Scientist: This site mixes greasy leucines with charged arginines and the polar backbone of a strand. How does a small helical binder satisfy all three? The target is ethylene-responsive transcription factor ERF109-like from Pooideae, possibly just one domain of it, and our minibinder has 66 residues.

Target sequence: MPPRRRGASGYRGVRQRPNGGFYSEIRSGQLRLGLGTFETAHEAARAYDAAAWRLGRPRPQMNFDDVHTLQQALDVAPPPRLRTAQDRAEHAERQRRLLVAHEDERTMAE

Starting binder: NALAELNELFLNLYFMRNQAVRAYRRAAREGASPEIRRRLRRLIRRLESLIRDVAKVIERMQREAQ

Here is the predicted structure of the unmutated complex.
């Protein structure tokens, strides 16, 4: 029986903390690797996927299907210390540009 | 903080181990000598050992933070 996707957050490896942030965690065997706490569930989920890529996880065990290489996954993931609104805004804009470029590259390669 | 640095080290070592596995498979397809293949397998086992060691440190630090 396959495991359910996560509840309120909807993302694998992401939990909302009591103080409102979103904690990202990935398992390797019995080890639980904390990946950081982020302002949004989306950011936490991107951090999760970057770790999953480094661990060599299959694509169905990731949150997103819009990146196709480890480097793309690392490029869209937030730095571990996104703490100010300015940092988040800068990362979100960079992320948007990178995802558009990734999709354009995929389309052109067909 | 030290725990965050060790988490990153763990993930990077794991990625390197996966790179070494890919290199081993490619070398085998290209007809690498038995000696080269043995050295690559030994490299992979050493990386796996380092990953286990880092994991133990991470686990201990997590317990002590409790």
């Amino acid at each position: 029986m396959p495991p359910r996707r996560r509840g309120a957050s909807g993302y694998r490896g992401v939990r909302q903390r009591p103080n409102g942030g979103f904690y990202s965690e990935i398992r390797s065997g019995q080890l639980r690797l904390g990946l950081g706490t982020f302002e949004t569930a989306h950011e936490a989920a991107r951090a999760y996927d970057a770790a999953a890529w480094r661990l060599g996880r299959p694509r169905p065990q990731m949150n997103f299907d819009d990146v196709h290489t480890l480097q793309q996954a690392l490029d869209v993931a937030p730095p571990p210390r996104l703490r100010t609104a300015q940092d988040r805004a800068e990362h979100a804009e960079r992320q948007r540009r990178l995802l558009v470029a990734h999709e354009d590259e995929r389309t052109m390669a067909e | 903080n030290a725990l965050a640095e060790l988490n990153e080290l763990f993930l990077n070592l794991y990625f390197m181990r996966n790179q070494a596995v890919r290199a081993y498979r490619r070398a085998a397809r290209e007809g690498a000598s038995p000696e080269i293949r043995r050295r690559l397998r030994r490299l992979i086992r050493r990386l796996e050992s380092l990953i286990r060691d880092v994991a133990k440190v991470i686990e201990r630090m997590q317990r002590e933070a409790q």

Colleague: The structures and binding effects here are all computed, and would need experiments to confirm them. The binder's first helix lies across the target's strand residues S28, L31, L33 and G34 and its helical residues A51, R54, L55 and L70, with binder E8 forming a salt bridge to target R54. The second helix meets target L31 and R32. Each candidate makes replacements in the best binder so far, the baseline, and is compared with it.

Scientist: Take N7->K + F15->W. N7 hydrogen-bonds to the backbone of target G34, and F15 rests against target R54 and L70. What happens?

Colleague: The pair is predicted to be advantageous and becomes the baseline. K7 keeps the bond and also lies against target L33 and G34. W15 keeps both contacts and adds a backbone-to-backbone hydrogen bond with R54. Elsewhere, binder N18 gains a bond to the backbone of target L55, and binder I58 reaches target L33. The larger side chains probably bury more surface, though neither can be credited alone.

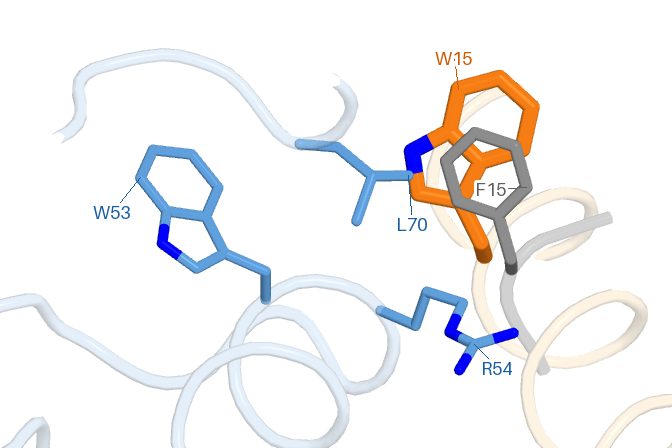
F15->W beside target W53, R54 and L70, with the old side chain gray, the new one orange and target residues blue. Here and below, any dashes link polar atoms that lie close in one sampled model; the text goes by what most predictions agree on, which may be fewer bonds.

Scientist: Binder N12 hydrogen-bonds to target R54, and N18 to the backbone of target L55. What about N12->Y + N18->Y?

Colleague: That is predicted to be severely damaging, and no reliable bound arrangement emerges. Bulky tyrosines may not fit where short amides make close hydrogen bonds.

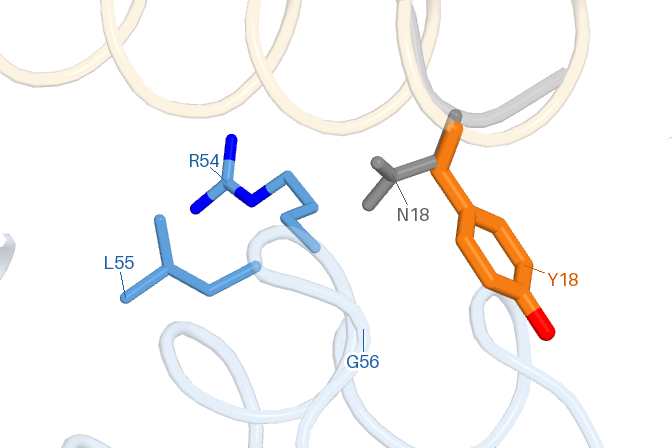
N18->Y overlaid on the baseline pose, near target R54, L55 and G56.

Scientist: And Y14->N + R46->K? Y14 leans on target L55, while R46 has no lasting target contact.

Colleague: Those replacements are predicted to be tolerated, with no real gain, so the baseline stands. N14 still meets L55, and K46 stays out of contact. Binder Q62 gains a bond to the backbone of target G34, while binder E59 loses its packing against target L31. The ring at 14 seems dispensable.

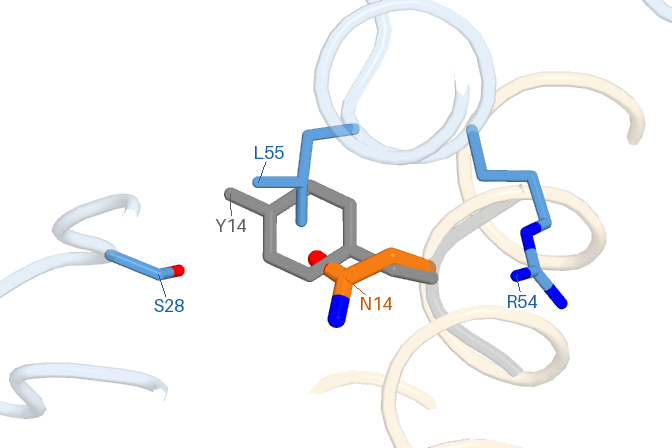
Y14->N with target S28, R54 and L55.

Scientist: Binder F10 covers target S28, L31 and L33, and Q62 bonds to the backbone of target R32. How does F10->L + Q62->E fare?

Colleague: It is predicted to bind more weakly. L10 retains only L33, E62 merely grazes target L31 and R32, and binder I58 loses L33. Binder Y14 now touches and hydrogen-bonds to S28, apparently too little compensation for the lost packing and backbone bond.

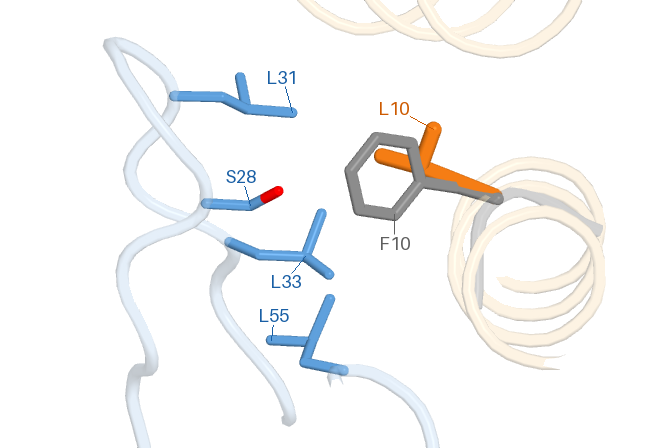
F10->L among target S28, L31, L33 and L55.

Scientist: What does Y14->N do alone, given that tyrosine's contact with target L55?

Colleague: Predicted binding is essentially unchanged, and the baseline keeps Y14. N14 holds on to L55, with the same gain at binder Q62 and loss at E59 as before. This suggests that R46->K isn't hiding a cost in the paired candidate.

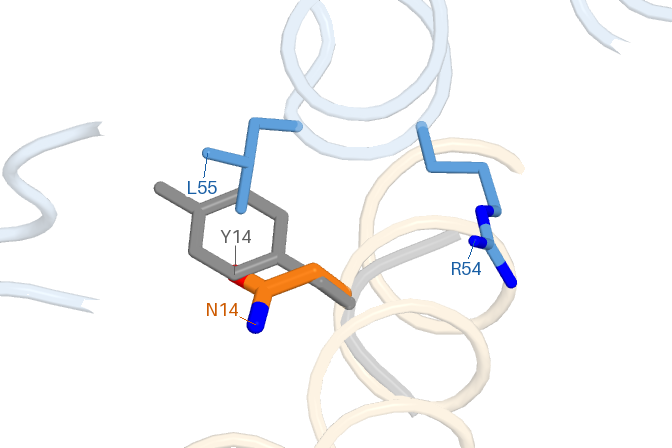
Y14->N near target R54 and L55, with the old binder overlaid on the new pose.

Scientist: Binder M16 makes no steady contact with the target. What about M16->L?

Colleague: It is predicted to be tolerated, but isn't carried forward. Leucine finds no partner either, so this exchange of nonpolar side chains probably goes unnoticed at the interface.

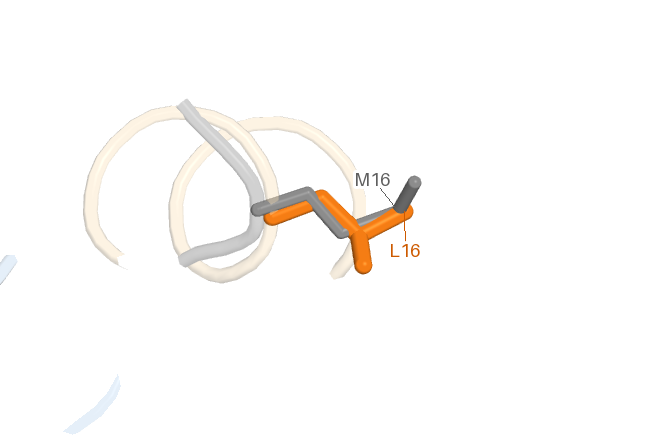
M16->L, with no target residue close enough to draw.

Scientist: Consider K7->L + A55->L. K7 lies against target L33 and G34 and bonds to the G34 backbone, while binder A55 just brushes target L31.

Colleague: This candidate is predicted to be damaging. L7 touches target L33 and L35 but loses the bond, and the binder's new L55 only skims target L31 and L33. Binder F10 trades target L31 for target L55, binder L11 loses L33, and binder N18 loses its bond to target L55. The added hydrophobic bulk seems to unsettle the fit, and leucine's side chain cannot hydrogen-bond.

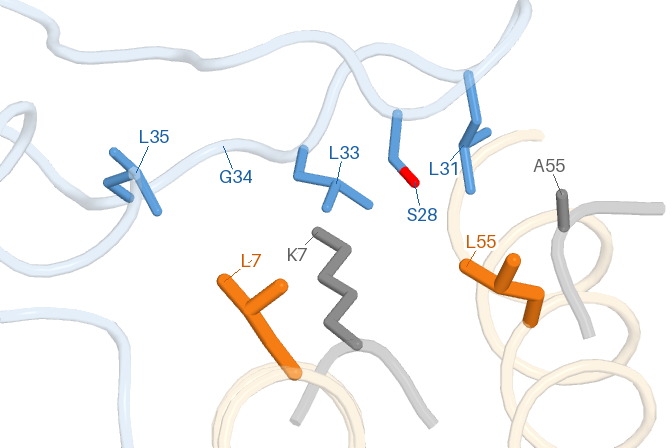
K7->L + A55->L with target S28, L31, L33, G34 and L35.

Scientist: Binder L11 nestles among target L33, A51, R54 and L55, and I58 sits against target L31 and L33. What follows from L11->E + I58->L?

Colleague: Binding is predicted to be far weaker, with no dependable placement on the target. Burying a carboxylate among mostly nonpolar groups is a likely cost, although the replacement at 58 may contribute.

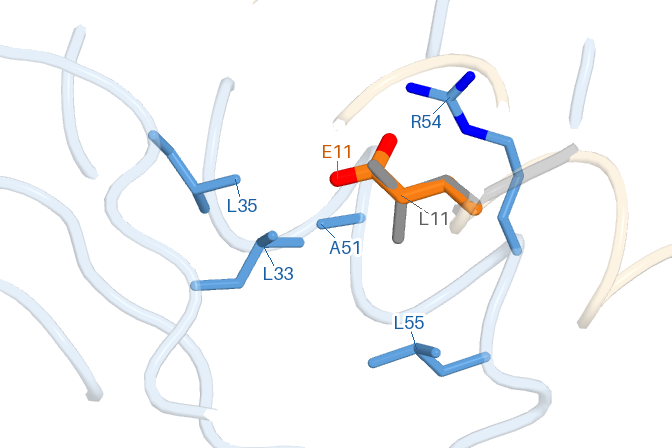
L11->E overlaid on the baseline pose, among target L33, L35, A51, R54 and L55.

Scientist: How about F10->M alone, replacing the ring that spans target S28, L31 and L33?

Colleague: Methionine there is predicted to be damaging. It reaches both leucines but misses S28, and binder K7 loses its contact with L33. As with leucine at this position, an aliphatic chain seems to cover the strand surface less well than a broad, rigid ring.

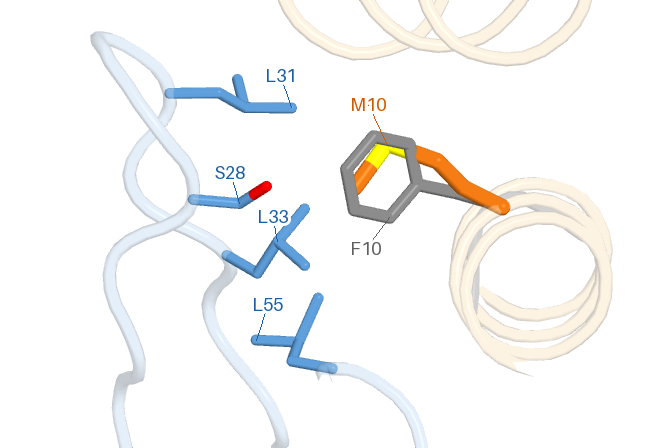
F10->M with target S28, L31, L33 and L55.

Scientist: And I58->V + Q62->H? I58 contacts target L31 and L33, and Q62 bonds to the backbone of target R32.

Colleague: That candidate is predicted to bind more weakly. V58 hardly reaches the leucines, and H62 brushes R32 without the bond. Valine may be too short, and histidine may present its polar atoms at the wrong angle, but the effects can't be separated.

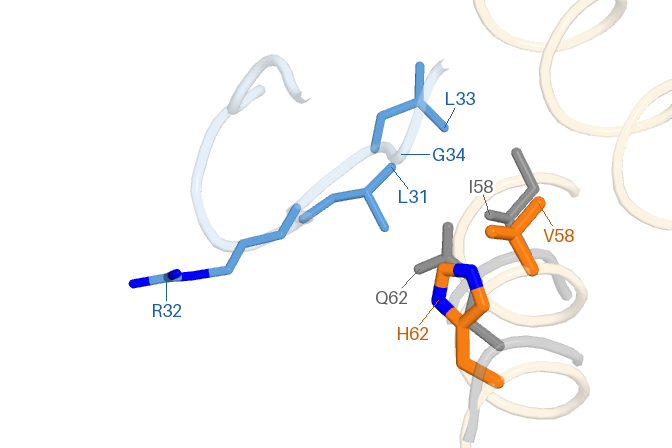
I58->V + Q62->H along target L31, R32, L33 and G34.

Scientist: What about A55->V + I58->W? Binder A55 grazes target L31, next to where I58 meets target L31 and L33.

Colleague: The pair is predicted to be highly damaging, leaving the binder's position uncertain. Two enlarged side chains a helical turn apart could crowd the target strand.

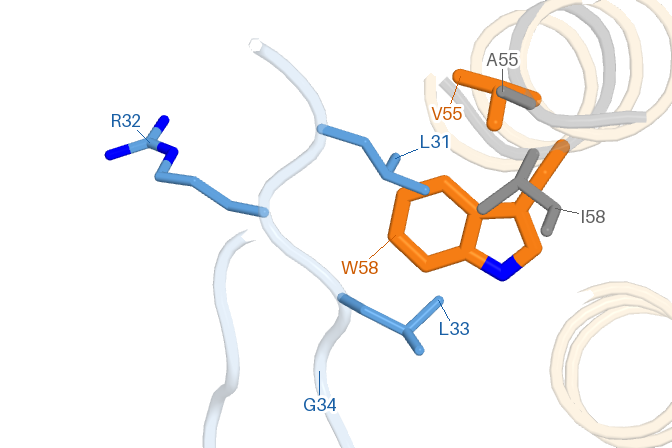
A55->V + I58->W overlaid on the baseline pose, beside target L31, R32, L33 and G34.

Scientist: Binder N12 and W15 both hydrogen-bond to target R54, and W15 also presses against R54 and target L70. What does N12->I + W15->L do?

Colleague: It is predicted to bind much more weakly, and there is no trustworthy complex to inspect. Removing an amide and a large ring together plausibly strips away much of the support around R54.

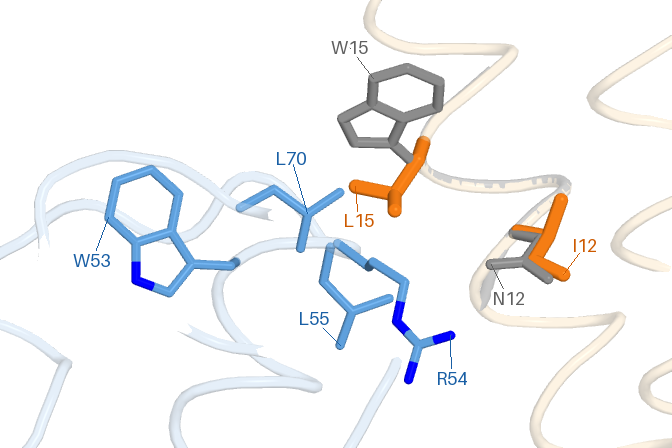
N12->I + W15->L overlaid on the baseline pose, with target W53, R54, L55 and L70.

Scientist: Take L11->Q + I58->M. L11 touches target L33, A51, R54 and L55, and I58 touches target L31 and L33.

Colleague: These replacements are predicted to be severely damaging, with no convincing binding mode. Glutamine is neutral, so the trouble at 11 may be polarity as much as charge. Both this candidate and the glutamate one also alter 58, which keeps that inference tentative.

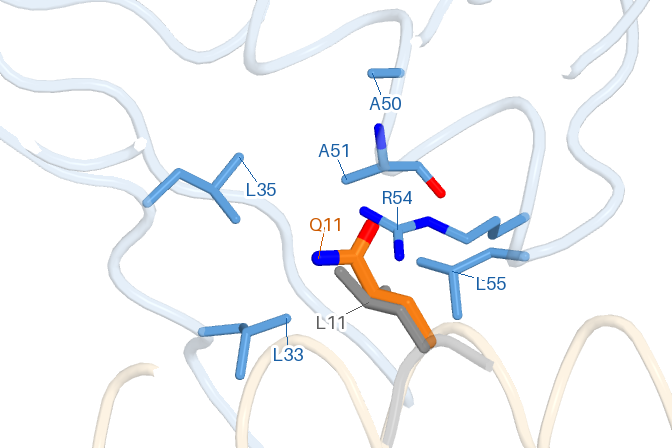
L11->Q overlaid on the baseline pose, among target L33, L35, A50, A51, R54 and L55.

Scientist: Binder A28, in the first helix, has no lasting target contact. How does A28->V fare?

Colleague: It is predicted to bind more tightly and becomes the baseline. V28 has no steady partner on the target either. Binder Q62 adds a bond to the backbone of target G34, and binder E59 eases away from target L31. The same shifts accompany Y14->N without benefit, so the contacts don't explain the gain.

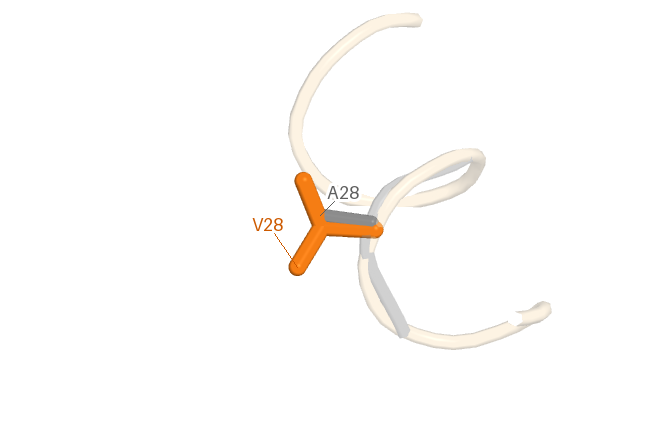
A28->V, with the old binder overlaid on the new pose and no target residue close enough to draw.

Scientist: What about W15->L + R60->Q? W15 rests on target R54 and L70 and shares a backbone bond with R54, while R60 has no steady target contact.

Colleague: The combination is predicted to be damaging. L15 keeps only L70, although binder E59 regains target L31. Q60 stays out of contact, so the lost hold on R54 is the likelier cause. The larger loss with N12->I + W15->L hints that N12 matters too, though the baselines differ.

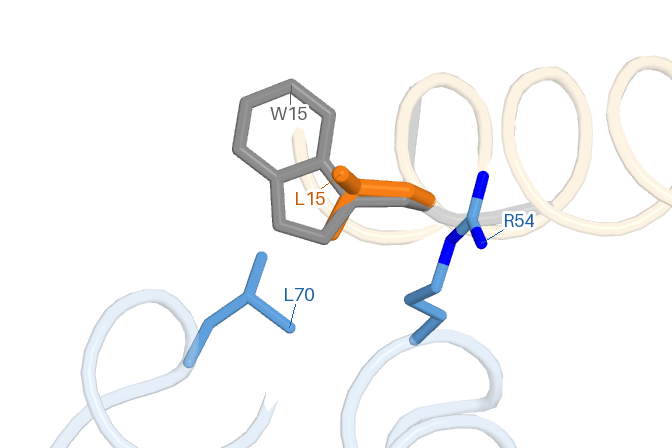
W15->L beside target R54 and L70.

Scientist: And L11->V + N18->F? L11 sits among target L33, A51, R54 and L55, and in this baseline N18 bonds to the backbones of target R54 and L55.

Colleague: Far weaker binding is predicted, with no well-defined complex. Valine may underfill the leucine's space, while phenylalanine adds bulk and cannot make the amide's bonds. Either could be responsible.

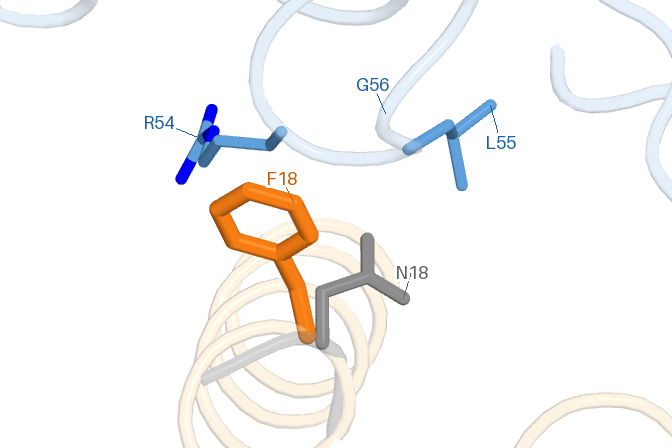
N18->F overlaid on the baseline pose, near target R54, L55 and G56.

Scientist: Neither E48 nor D53, in the binder's second helix, steadily touches the target. What happens with E48->R + D53->S?

Colleague: This pair is predicted to be advantageous and joins the baseline. Neither new residue makes a lasting target contact, so direct interactions offer no explanation. Removing two acids and adding an arginine might alter the binder's internal electrostatics, but that is conjecture.

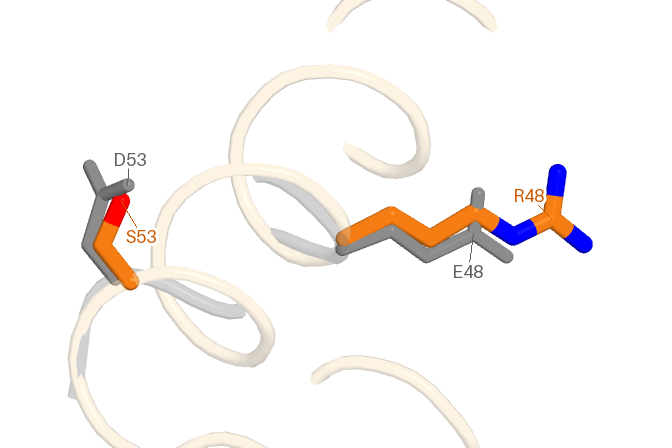
E48->R + D53->S, with the old binder overlaid on the new pose and no target residue close enough to draw.

Scientist: Binder E59 skims target Q30 and L31, and Q62 bonds to the backbones of target R32 and G34. What about E59->R + Q62->R?

Colleague: It is predicted to bind far more weakly, and the binder can't be placed with confidence. Two arginines near target R32 may be repelled, and the one at 62 may not reproduce glutamine's bonding geometry.

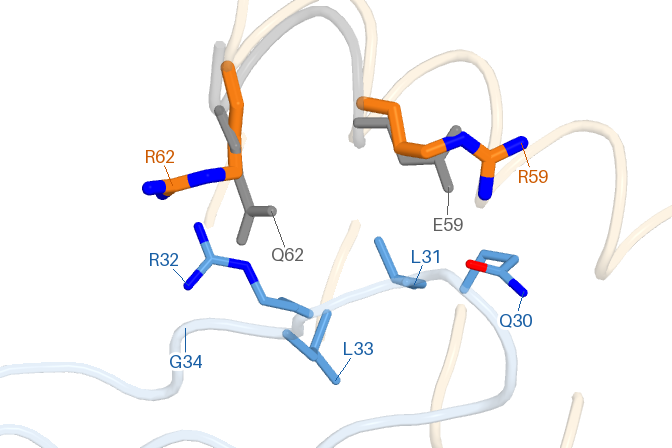
E59->R + Q62->R overlaid on the baseline pose, along target Q30, L31, R32, L33 and G34.

Scientist: Which design comes out best overall?

Colleague: The one carrying N7->K + F15->W + A28->V + E48->R + D53->S. It is predicted to bind much more tightly than the starting binder, with a confidently modelled interface.

Its sequence is: NALAELKELFLNLYWMRNQAVRAYRRAVREGASPEIRRRLRRLIRRLRSLIRSVAKVIERMQREAQ

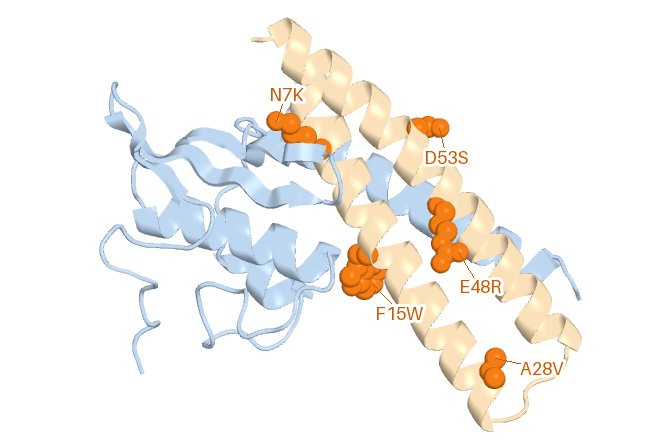
The whole final complex, with the target pale blue, the binder pale orange and side chains that differ from the start as orange spheres.

Scientist: So what does this target want from a binder?

Colleague: The predictions favor a closely fitted nonpolar center: aromatic F10 over target S28, L31 and L33, L11 among target L33, A51, R54 and L55, and I58 against target L31 and L33. Around target R54, they favor a large ring at binder 15 that also reaches target L70, alongside N12's hydrogen bond and the salt bridge from E8, which no candidate tests. At the edges, they favor side chains that can hydrogen-bond to the target's backbone: binder K7 to G34, N18 to L55, and Q62 to R32 and G34.

They disfavor leucine or methionine at binder 10, and candidates with polar or smaller residues at 11, leucine at 7 or 15, bulky replacements for the amides at 12 and 18, a reshaped 58, or arginines at 59 and 62. Most of that evidence comes from paired replacements, so individual blame is uncertain. Binder positions 14, 16 and 46 show some latitude, and the predicted gains at 28 and at 48 with 53 suggest varying positions away from the interface while preserving its packing and hydrogen bonds.